Researcher: The target is the YlbF family regulator from Clostridium, possibly just one domain of it.

Target sequence: MTGGMYMKFELDDIKIVNVLKAVKNEYSNARTYYKQHIKEEERIGVSNPSELKELYNKLLQQAKQQGEFIKLNFIN

Starting nanobody, numbered sequentially: QVQLVESGGGLVQVGGSLRLSCVVSGSKFYLYAVGWYRQAPGKRREMVADIGVLGETKYAGSVKGRFTISRDNAKKTSYLQMNNVKPEDTGVYYCRLDADRDYWGQGTQVTVSS

Here is the predicted structure of the unmutated complex.
Amino acid sequence: MTGGMYMKFELDDIKIVNVLKAVKNEYSNARTYYKQHIKEEERIGVSNPSELKELYNKLLQQAKQQGEFIKLNFIN
Amino acid sequence: QVQLVESGGGLVQVGGSLRLSCVVSGSKFYLYAVGWYRQAPGKRREMVADIGVLGETKYAGSVKGRFTISRDNAKKTSYLQMNNVKPEDTGVYYCRLDADRDYWGQGTQVTVSS
């Protein structure tokens, strides 16, 4: 019953900063690429910016639940 | 108790270089943006450079291309690399931590000589 179970990682705050930075940078690059390439066959190999936004916001939400990263904004 | 200590100030010749450091203790430094400000005699304190939690930077127009702000979260330190300094860069340089409230260092004097 757990064929889609969640994986958990223990990351200190400095590593979380690095992860958030990496995901946000990739989101920005992918968003720019998708604006320039509207055909799906041209987008193969480039992560979906909407999925990257969702990942970034989910990670940030979890970080904020610890009372941390209160000054960072979600991606809209 | 949050403490910010600037260092690296001193006398520097026009066109020279200087690196300022701001060491932060008593906080989770990596959670907060850091700014460098300066104040010349008779003038208001002004923003020089800012570095966000994720490393995004902003600069005053007067220092763009000459100054570089950076941070090292493991060392709880921000750096301001000042290159090609000019007489108008003379002043007391302060670091600011943008936390639950503003925290400021005591400042370090930079004097640019002809």
């Amino acid at each position: 019953m757990t064929g889609g179970m969640y994986m958990k990682f223990e990351l200190d705050d400095i590593k979380i900063v690095n992860v958030l930075k990496a995901v946000k940078n990739e989101y920005s690059n992918a968003r720019t690429y998708y604006k320039q390439h509207i055909k799906e066959e041209e987008r193969i190999g480039v992560s979906n910016p909407s999925e990257l936004k969702e990942l970034y916001n989910k990670l940030l939400q979890q970080a904020k639940q610890q009372g941390e990263f209160i000054k960072l904004n979600f991606i809209n | 108790q949050v403490q910010l200590v600037e260092s690296g100030g001193g006398l520097v010749q026009v066109g020279g270089s200087l690196r300022l450091s701001c060491v932060v203790s008593g906080s989770k430094f990596y959670l907060y943006a850091v700014g460098w400000y300066r104040q010349a005699p008779g003038k208001r304190r002004e923003m020089v450079a800012d570095i966000g939690v994720l490393g995004e930077t902003k600069y005053a127009g007067s220092v763009k291309g000459r100054f570089t702000i950076s941070r090292d979260n493991a060392k709880k330190t921000s750096y301001l690399q000042m290159n090609n300094v000019k007489p108008e860069d003379t002043g007391v340089y302060y670091c600011r931590l943008d936390a639950d409230r503003d925290y400021w260092g005591q400042g370090t004097q930079v004097t640019v000589s002809s």

Modeller: All the structures and binding effects here come from computation, not measurement.

Researcher: Is it harmful or helpful to combine L31I, L54V and D98Y in the binder?

Modeller: Very harmful, the predictions say. Originally, L31 in CDR1 rests on target E68 and F69, L54 in CDR2 on target Y56 and L72, and D98 in CDR3 forms a salt bridge with target K71. Tyrosine cannot keep that charge pairing, but the mutant has no reliable pose, and no one substitution can be blamed. The starting design remains our reference.

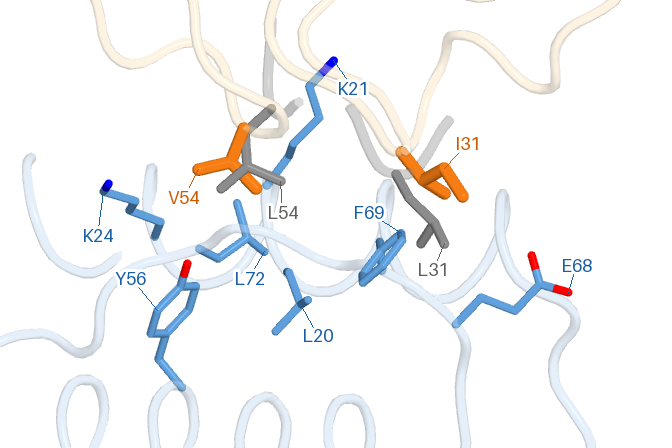
L54V and L31I near target Y56, L72, E68 and F69, with old side chains gray, new ones orange and target residues blue. Dashes in these pictures mark polar contacts in a single prediction; some don't hold up in repeat predictions, and the text doesn't count them.

Researcher: Is binding lost with L54F alone?

Modeller: No, it's predicted to be preserved. The ring keeps target Y56 and L72, reaches V17, L20, K21 and K24, and the residue makes a backbone hydrogen bond to K21. Those extra contacts bring no clear advantage, so the reference keeps leucine.

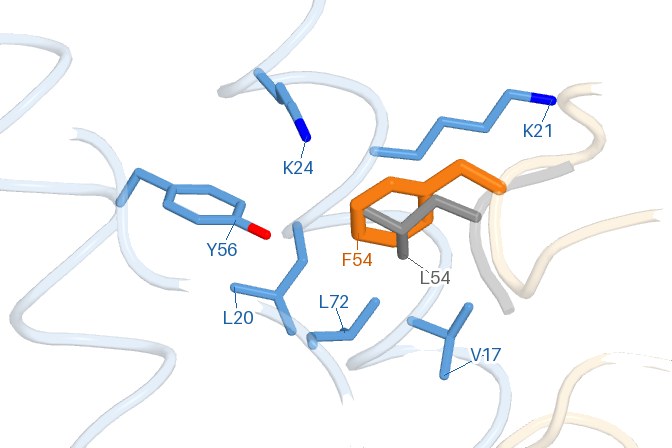
L54F with target V17, L20, K21, K24, Y56 and L72.

Researcher: Assuming the CDR1 mutant K28A were built, would it beat the reference?

Modeller: Probably not; it's expected to fall far short. The lysine forms a salt bridge with target E68, and with alanine no convincing pose emerges. I infer that a long, positive side chain helps position the loop against this acidic spot.

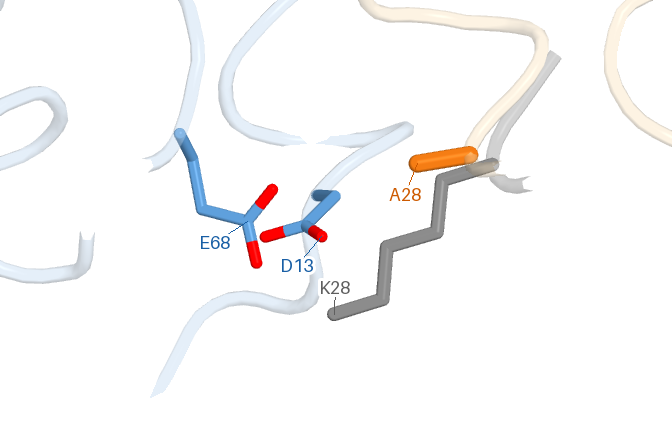
K28A laid onto the earlier pose, near target D13 and E68.

Researcher: Up, down or flat: binding after Y30S, L31I and D98G?

Modeller: Down, by prediction, with no dependable pose. Binder Y30, in CDR1, normally lies against target D13 and I14 and hydrogen-bonds to D13. Serine offers less packing surface and glycine cannot pair with target K71, though their effects can't be separated.

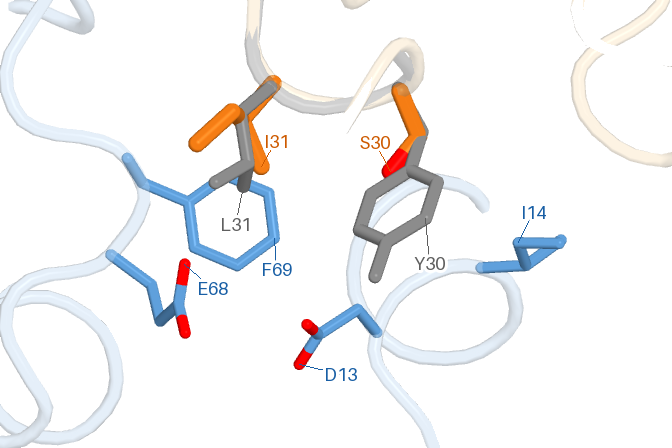
L31I and Y30S laid onto the earlier pose, near target D13, I14, E68 and F69.

Researcher: Say we engineered L54W into the binder. Gain, loss or no real change?

Modeller: A predicted loss, and the pose becomes uncertain. Since leucine and phenylalanine both fit against target Y56 and L72, tryptophan's double ring may be too bulky or the wrong shape.

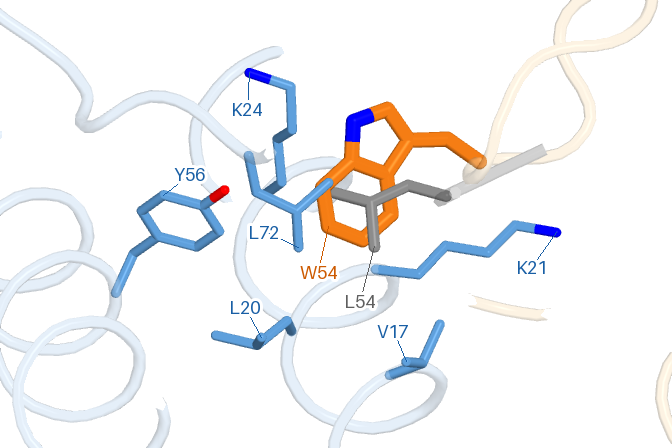
L54W with target V17, L20, K21, K24, Y56 and L72.

Researcher: Are K28R, Y30R and V53W together harmful or helpful?

Modeller: Very harmful in the model, which finds no trustworthy pose. Arginine keeps the charge at 28, but at 30 it replaces a ring lying on target I14. Tryptophan adds considerable bulk where CDR2's V53 meets target L72. Any of the three could be responsible.

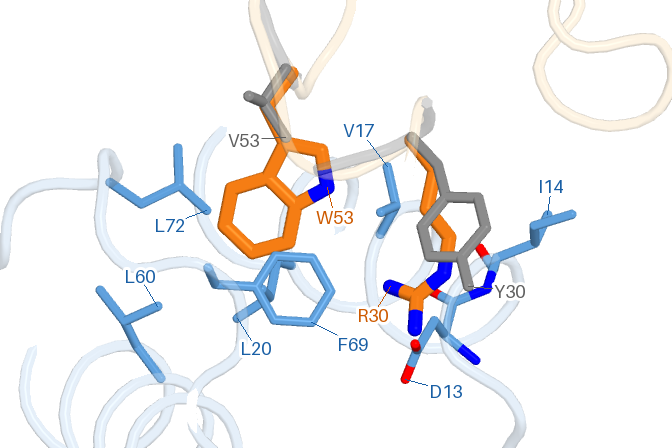
V53W and Y30R laid onto the earlier pose, near target D13, I14, V17 and L72.

Researcher: Is binding lost with Y30F, L54F and D98Y?

Modeller: Yes, predicted binding declines, and the pose is unresolved. L54F is tolerated alone, so suspicion falls on removing the hydroxyl that bonds to target D13, the charge that pairs with target K71, or both.

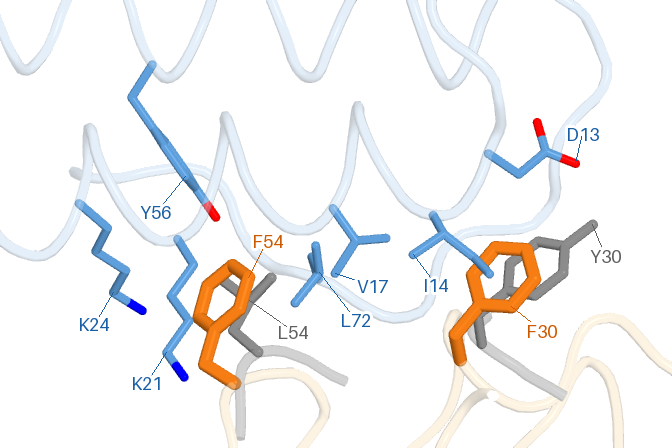
L54F and Y30F near target D13, I14, V17, K21, Y56 and L72.

Researcher: Would a mutant with only L31I outdo the reference?

Modeller: Probably not; they're predicted to be even. Isoleucine, equally hydrophobic but differently branched, keeps target F69 and lets go of E68. It is therefore unlikely to explain the earlier combined losses by itself. Leucine stays.

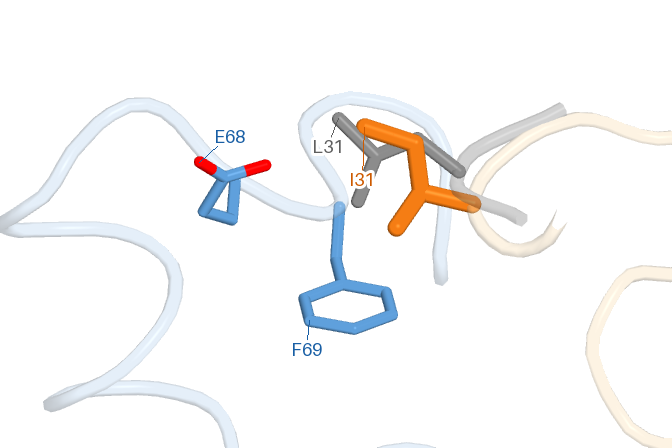
L31I beside target E68 and F69.

Researcher: Up, down or flat after Y30P?

Modeller: Up, according to the prediction. Proline gives up the hydrogen bond to target D13 but still packs against D13 and I14. Binder L31 gains target D13, L54 gains L20, and D100 in CDR3 gains F69. A compact, rigid residue may let the loops settle closer, and the hydrogen bond looks dispensable. This becomes the reference.

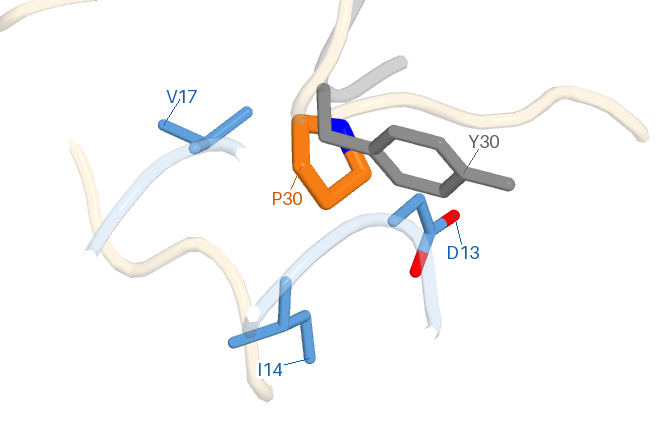
Y30P beside target D13, I14 and V17.

Researcher: Say we put L54F into this new reference. Gain, loss or no real change?

Modeller: A predicted gain. Leucine here already contacts target L20, K21, K24, Y56 and L72. Phenylalanine trades Y56 for V17 and adds the backbone hydrogen bond to K21, while binder Y32 bonds to the backbone of target F69. The ring plausibly suits these hydrophobic helix residues and lysine stems, though its benefit appears only once position 30 has changed. The reference now carries P30 and F54.

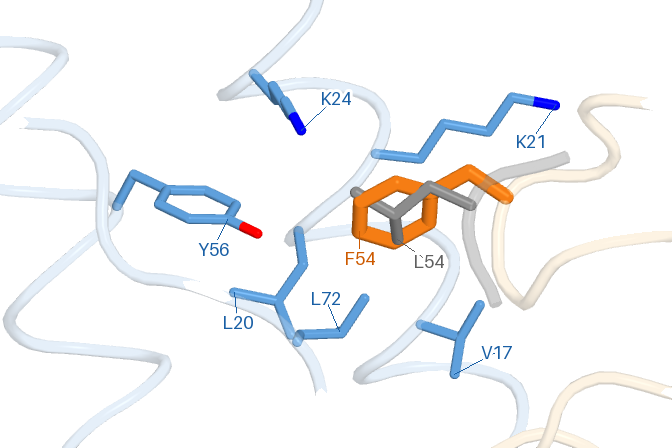
L54F among target V17, L20, K21, K24, Y56 and L72.

Researcher: Harmful or helpful: L31G, V53N and F54W?

Modeller: Predicted to be severely harmful, with no credible pose. Glycine removes the side chain lying on target D13, E68 and I70. Asparagine puts a polar group where valine meets target V17 and L72, and tryptophan has already fared poorly at 54. All three may contribute.

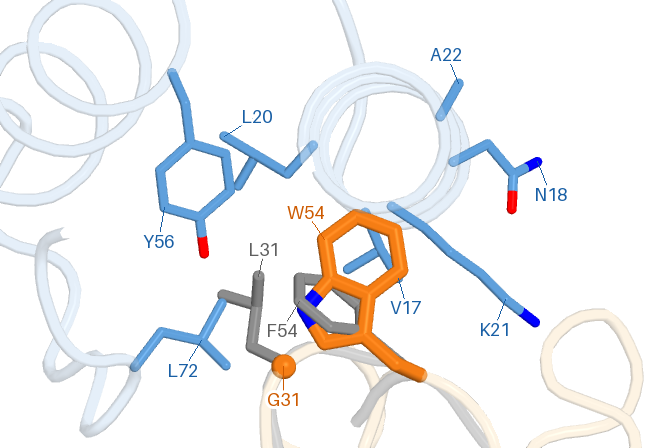
F54W and L31G laid onto the earlier pose, with target V17, L20, K21, Y56 and L72.

Researcher: Is binding lost with P30E?

Modeller: Yes, it drops steeply in the prediction. Glutamate still touches target I14 but brings a negative charge close to target D13, so repulsion is the likely cause. Binder Y32 also loses its bond to the target F69 backbone, and a new salt bridge from binder K28 to D13 doesn't compensate.

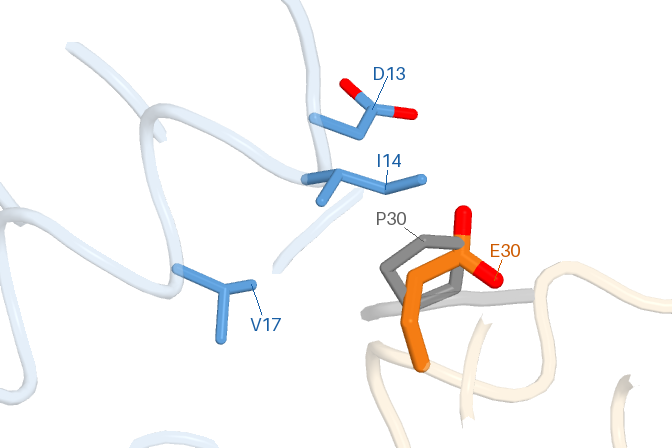
P30E beside target D13, I14 and V17.

Researcher: If built, would a mutant with P30Y, L31F and D100E beat the reference?

Modeller: Probably not; it's predicted to fall short. Tyrosine regains its hydrogen bond to target D13, F31 adds target V17 and a backbone-to-backbone bond with K71, and E100 rests on target F69 as aspartate did. Binder V53 loses target V17. The contacts don't clearly explain the decline, but undoing the favorable proline is a reasonable suspect.

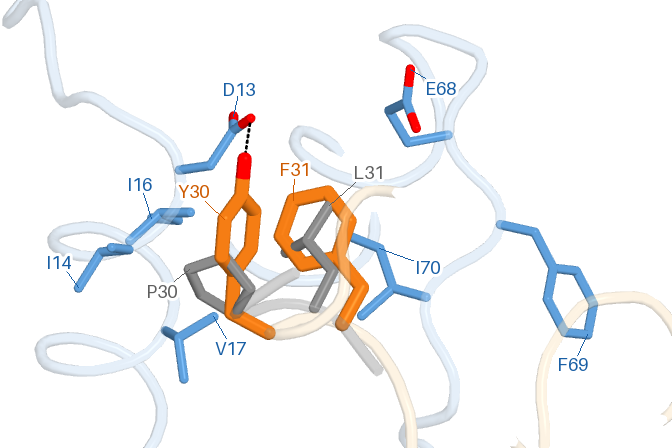
L31F and P30Y near target D13, I14, V17, E68 and I70.

Researcher: Up, down or flat with F54E?

Modeller: Far down, as modelled, with no well-defined pose. Target K21 and K24 might seem to invite an acid, but the phenylalanine also covers V17, L20 and L72. Replacing that hydrophobic packing with a charge is probably costly.

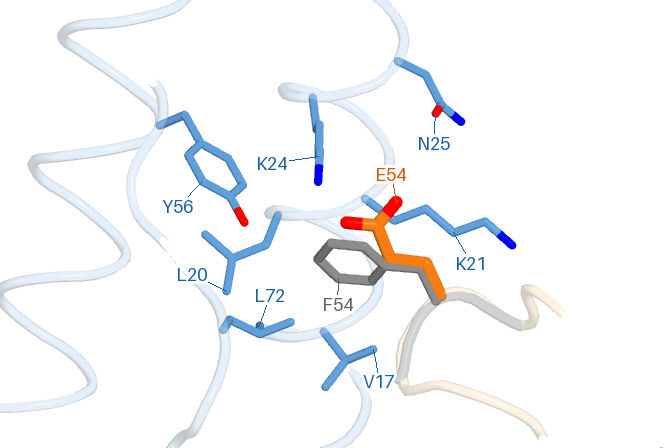
F54E laid onto the earlier pose, near target V17, L20, K21, K24 and L72.

Researcher: Say we made P30G, L31F and D100E. Gain, loss or no real change?

Modeller: A computed loss. Glycine leaves target D13 and I14 and only grazes V17. F31 spreads over target D13, I16, V17, E68 and I70, while E100 stays on F69. Lost packing and a looser loop at 30 could explain it, though D100E is never tested alone.

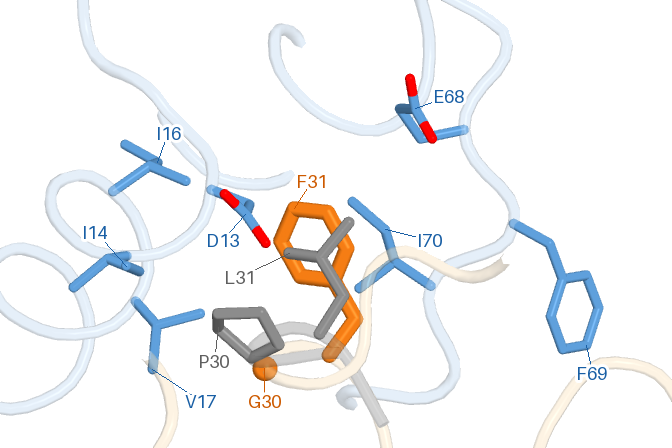
L31F and P30G near target D13, I14, I16, V17, E68 and I70.

Researcher: Are P30A, L31F and A33P, all in CDR1, harmful or helpful?

Modeller: Helpful, the predictions suggest. Alanine keeps target I14, though not D13. F31 adds target I16 and V17 to leucine's contacts and bonds backbone to backbone with K71. P33 packs against that lysine, where alanine had no steady contact. Binder K28 gains a backbone hydrogen bond to target E68, and framework N73 reaches target I14, while binder Y32 releases target F69. The credit is shared, as no substitution is isolated, and all three enter the reference.

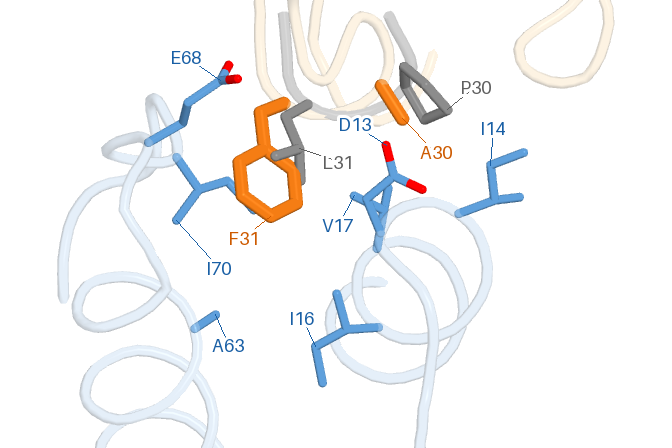
L31F and P30A near target D13, I14, I16, V17, E68 and I70.

Researcher: Is binding lost with P33S, V34I and, in CDR2, E56D?

Modeller: Yes, it's expected to weaken. Serine gives up proline's packing on target K71, and A99 in CDR3 loses its backbone hydrogen bond to the same residue. Binder positions 34 and 56 make no lasting target contact before or after. That points tentatively to the proline, though indirect effects remain possible.

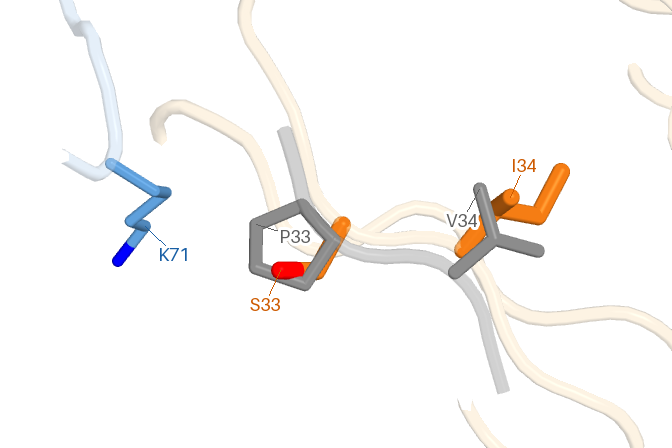
P33S and V34I, with target K71.

Researcher: Would the CDR1 mutant F29G beat the reference?

Modeller: Probably not; it's predicted to be far weaker. Either residue merely brushes target D13, so the contacts don't explain this. The phenylalanine may support the loop's shape from within, which flexible glycine could not do.

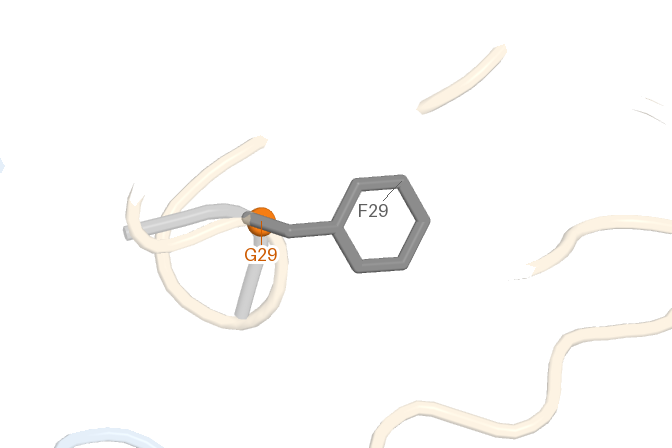
F29G, with no target residue close enough to be drawn.

Researcher: Up, down or flat after S27R, A30P and F31N?

Modeller: Down, in the prediction. Arginine turns CDR1's glancing contact with target E68 into a salt bridge, and proline regains target D13. Asparagine keeps I70 and the K71 backbone bond and hydrogen-bonds to the E68 and F69 backbones, but abandons target D13, I16 and V17. Binder V53 also loses target K71. The new polar bonds may not repay the lost hydrophobic packing.

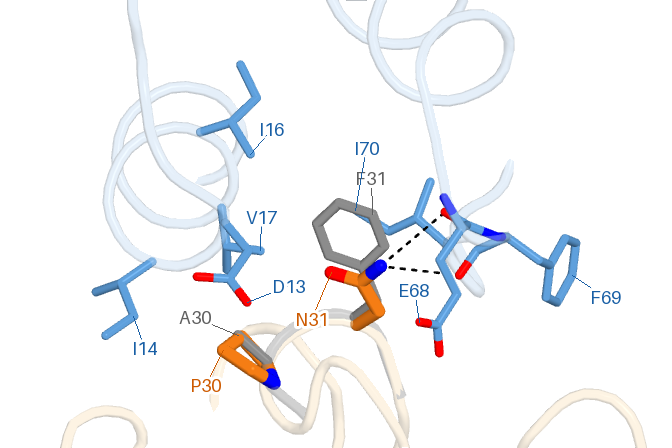
F31N and A30P near target D13, I14, I16, V17, E68, F69 and I70.

Researcher: Which design is best overall?

Modeller: The one differing from the start by Y30A, L31F, A33P and L54F. It is predicted to bind far better than the original, with a confidently modelled interface.

Final sequence: QVQLVESGGGLVQVGGSLRLSCVVSGSKFAFYPVGWYRQAPGKRREMVADIGVFGETKYAGSVKGRFTISRDNAKKTSYLQMNNVKPEDTGVYYCRLDADRDYWGQGTQVTVSS

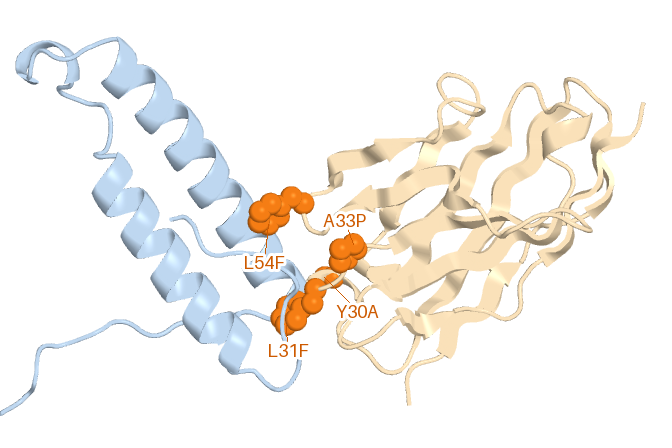
The final complex, with the target pale blue, the binder pale orange and side chains that differ from the start as orange spheres.

Researcher: What does this target want from a binder?

Modeller: The predictions favor hydrophobic cover of its helical residues I14, I16, V17, L20 and Y56, together with a hold on its loop from E68 to L72. In the best binder, phenylalanines at 31 and 54 provide much of that cover, with V53 against target V17, K71 and L72. Position 30 does best with something compact that still touches target I14, such as proline or alanine.

They favor keeping binder K28 by the target's acidic D13 and E68, and F29, probably for loop support. Binder Y32 hydrogen-bonds to target E68, and target K71 is held by packing from binder Y32 and P33, a salt bridge from D98, and backbone bonds from F31 and A99.

They disfavor an acid at binder position 30 or 54, tryptophan at 54, and stripping the side chain from 28 or 29. Less certainly, because these come only in combinations, they disfavor glycine at 30, glycine or polar residues at 31, and losing P33 or D98.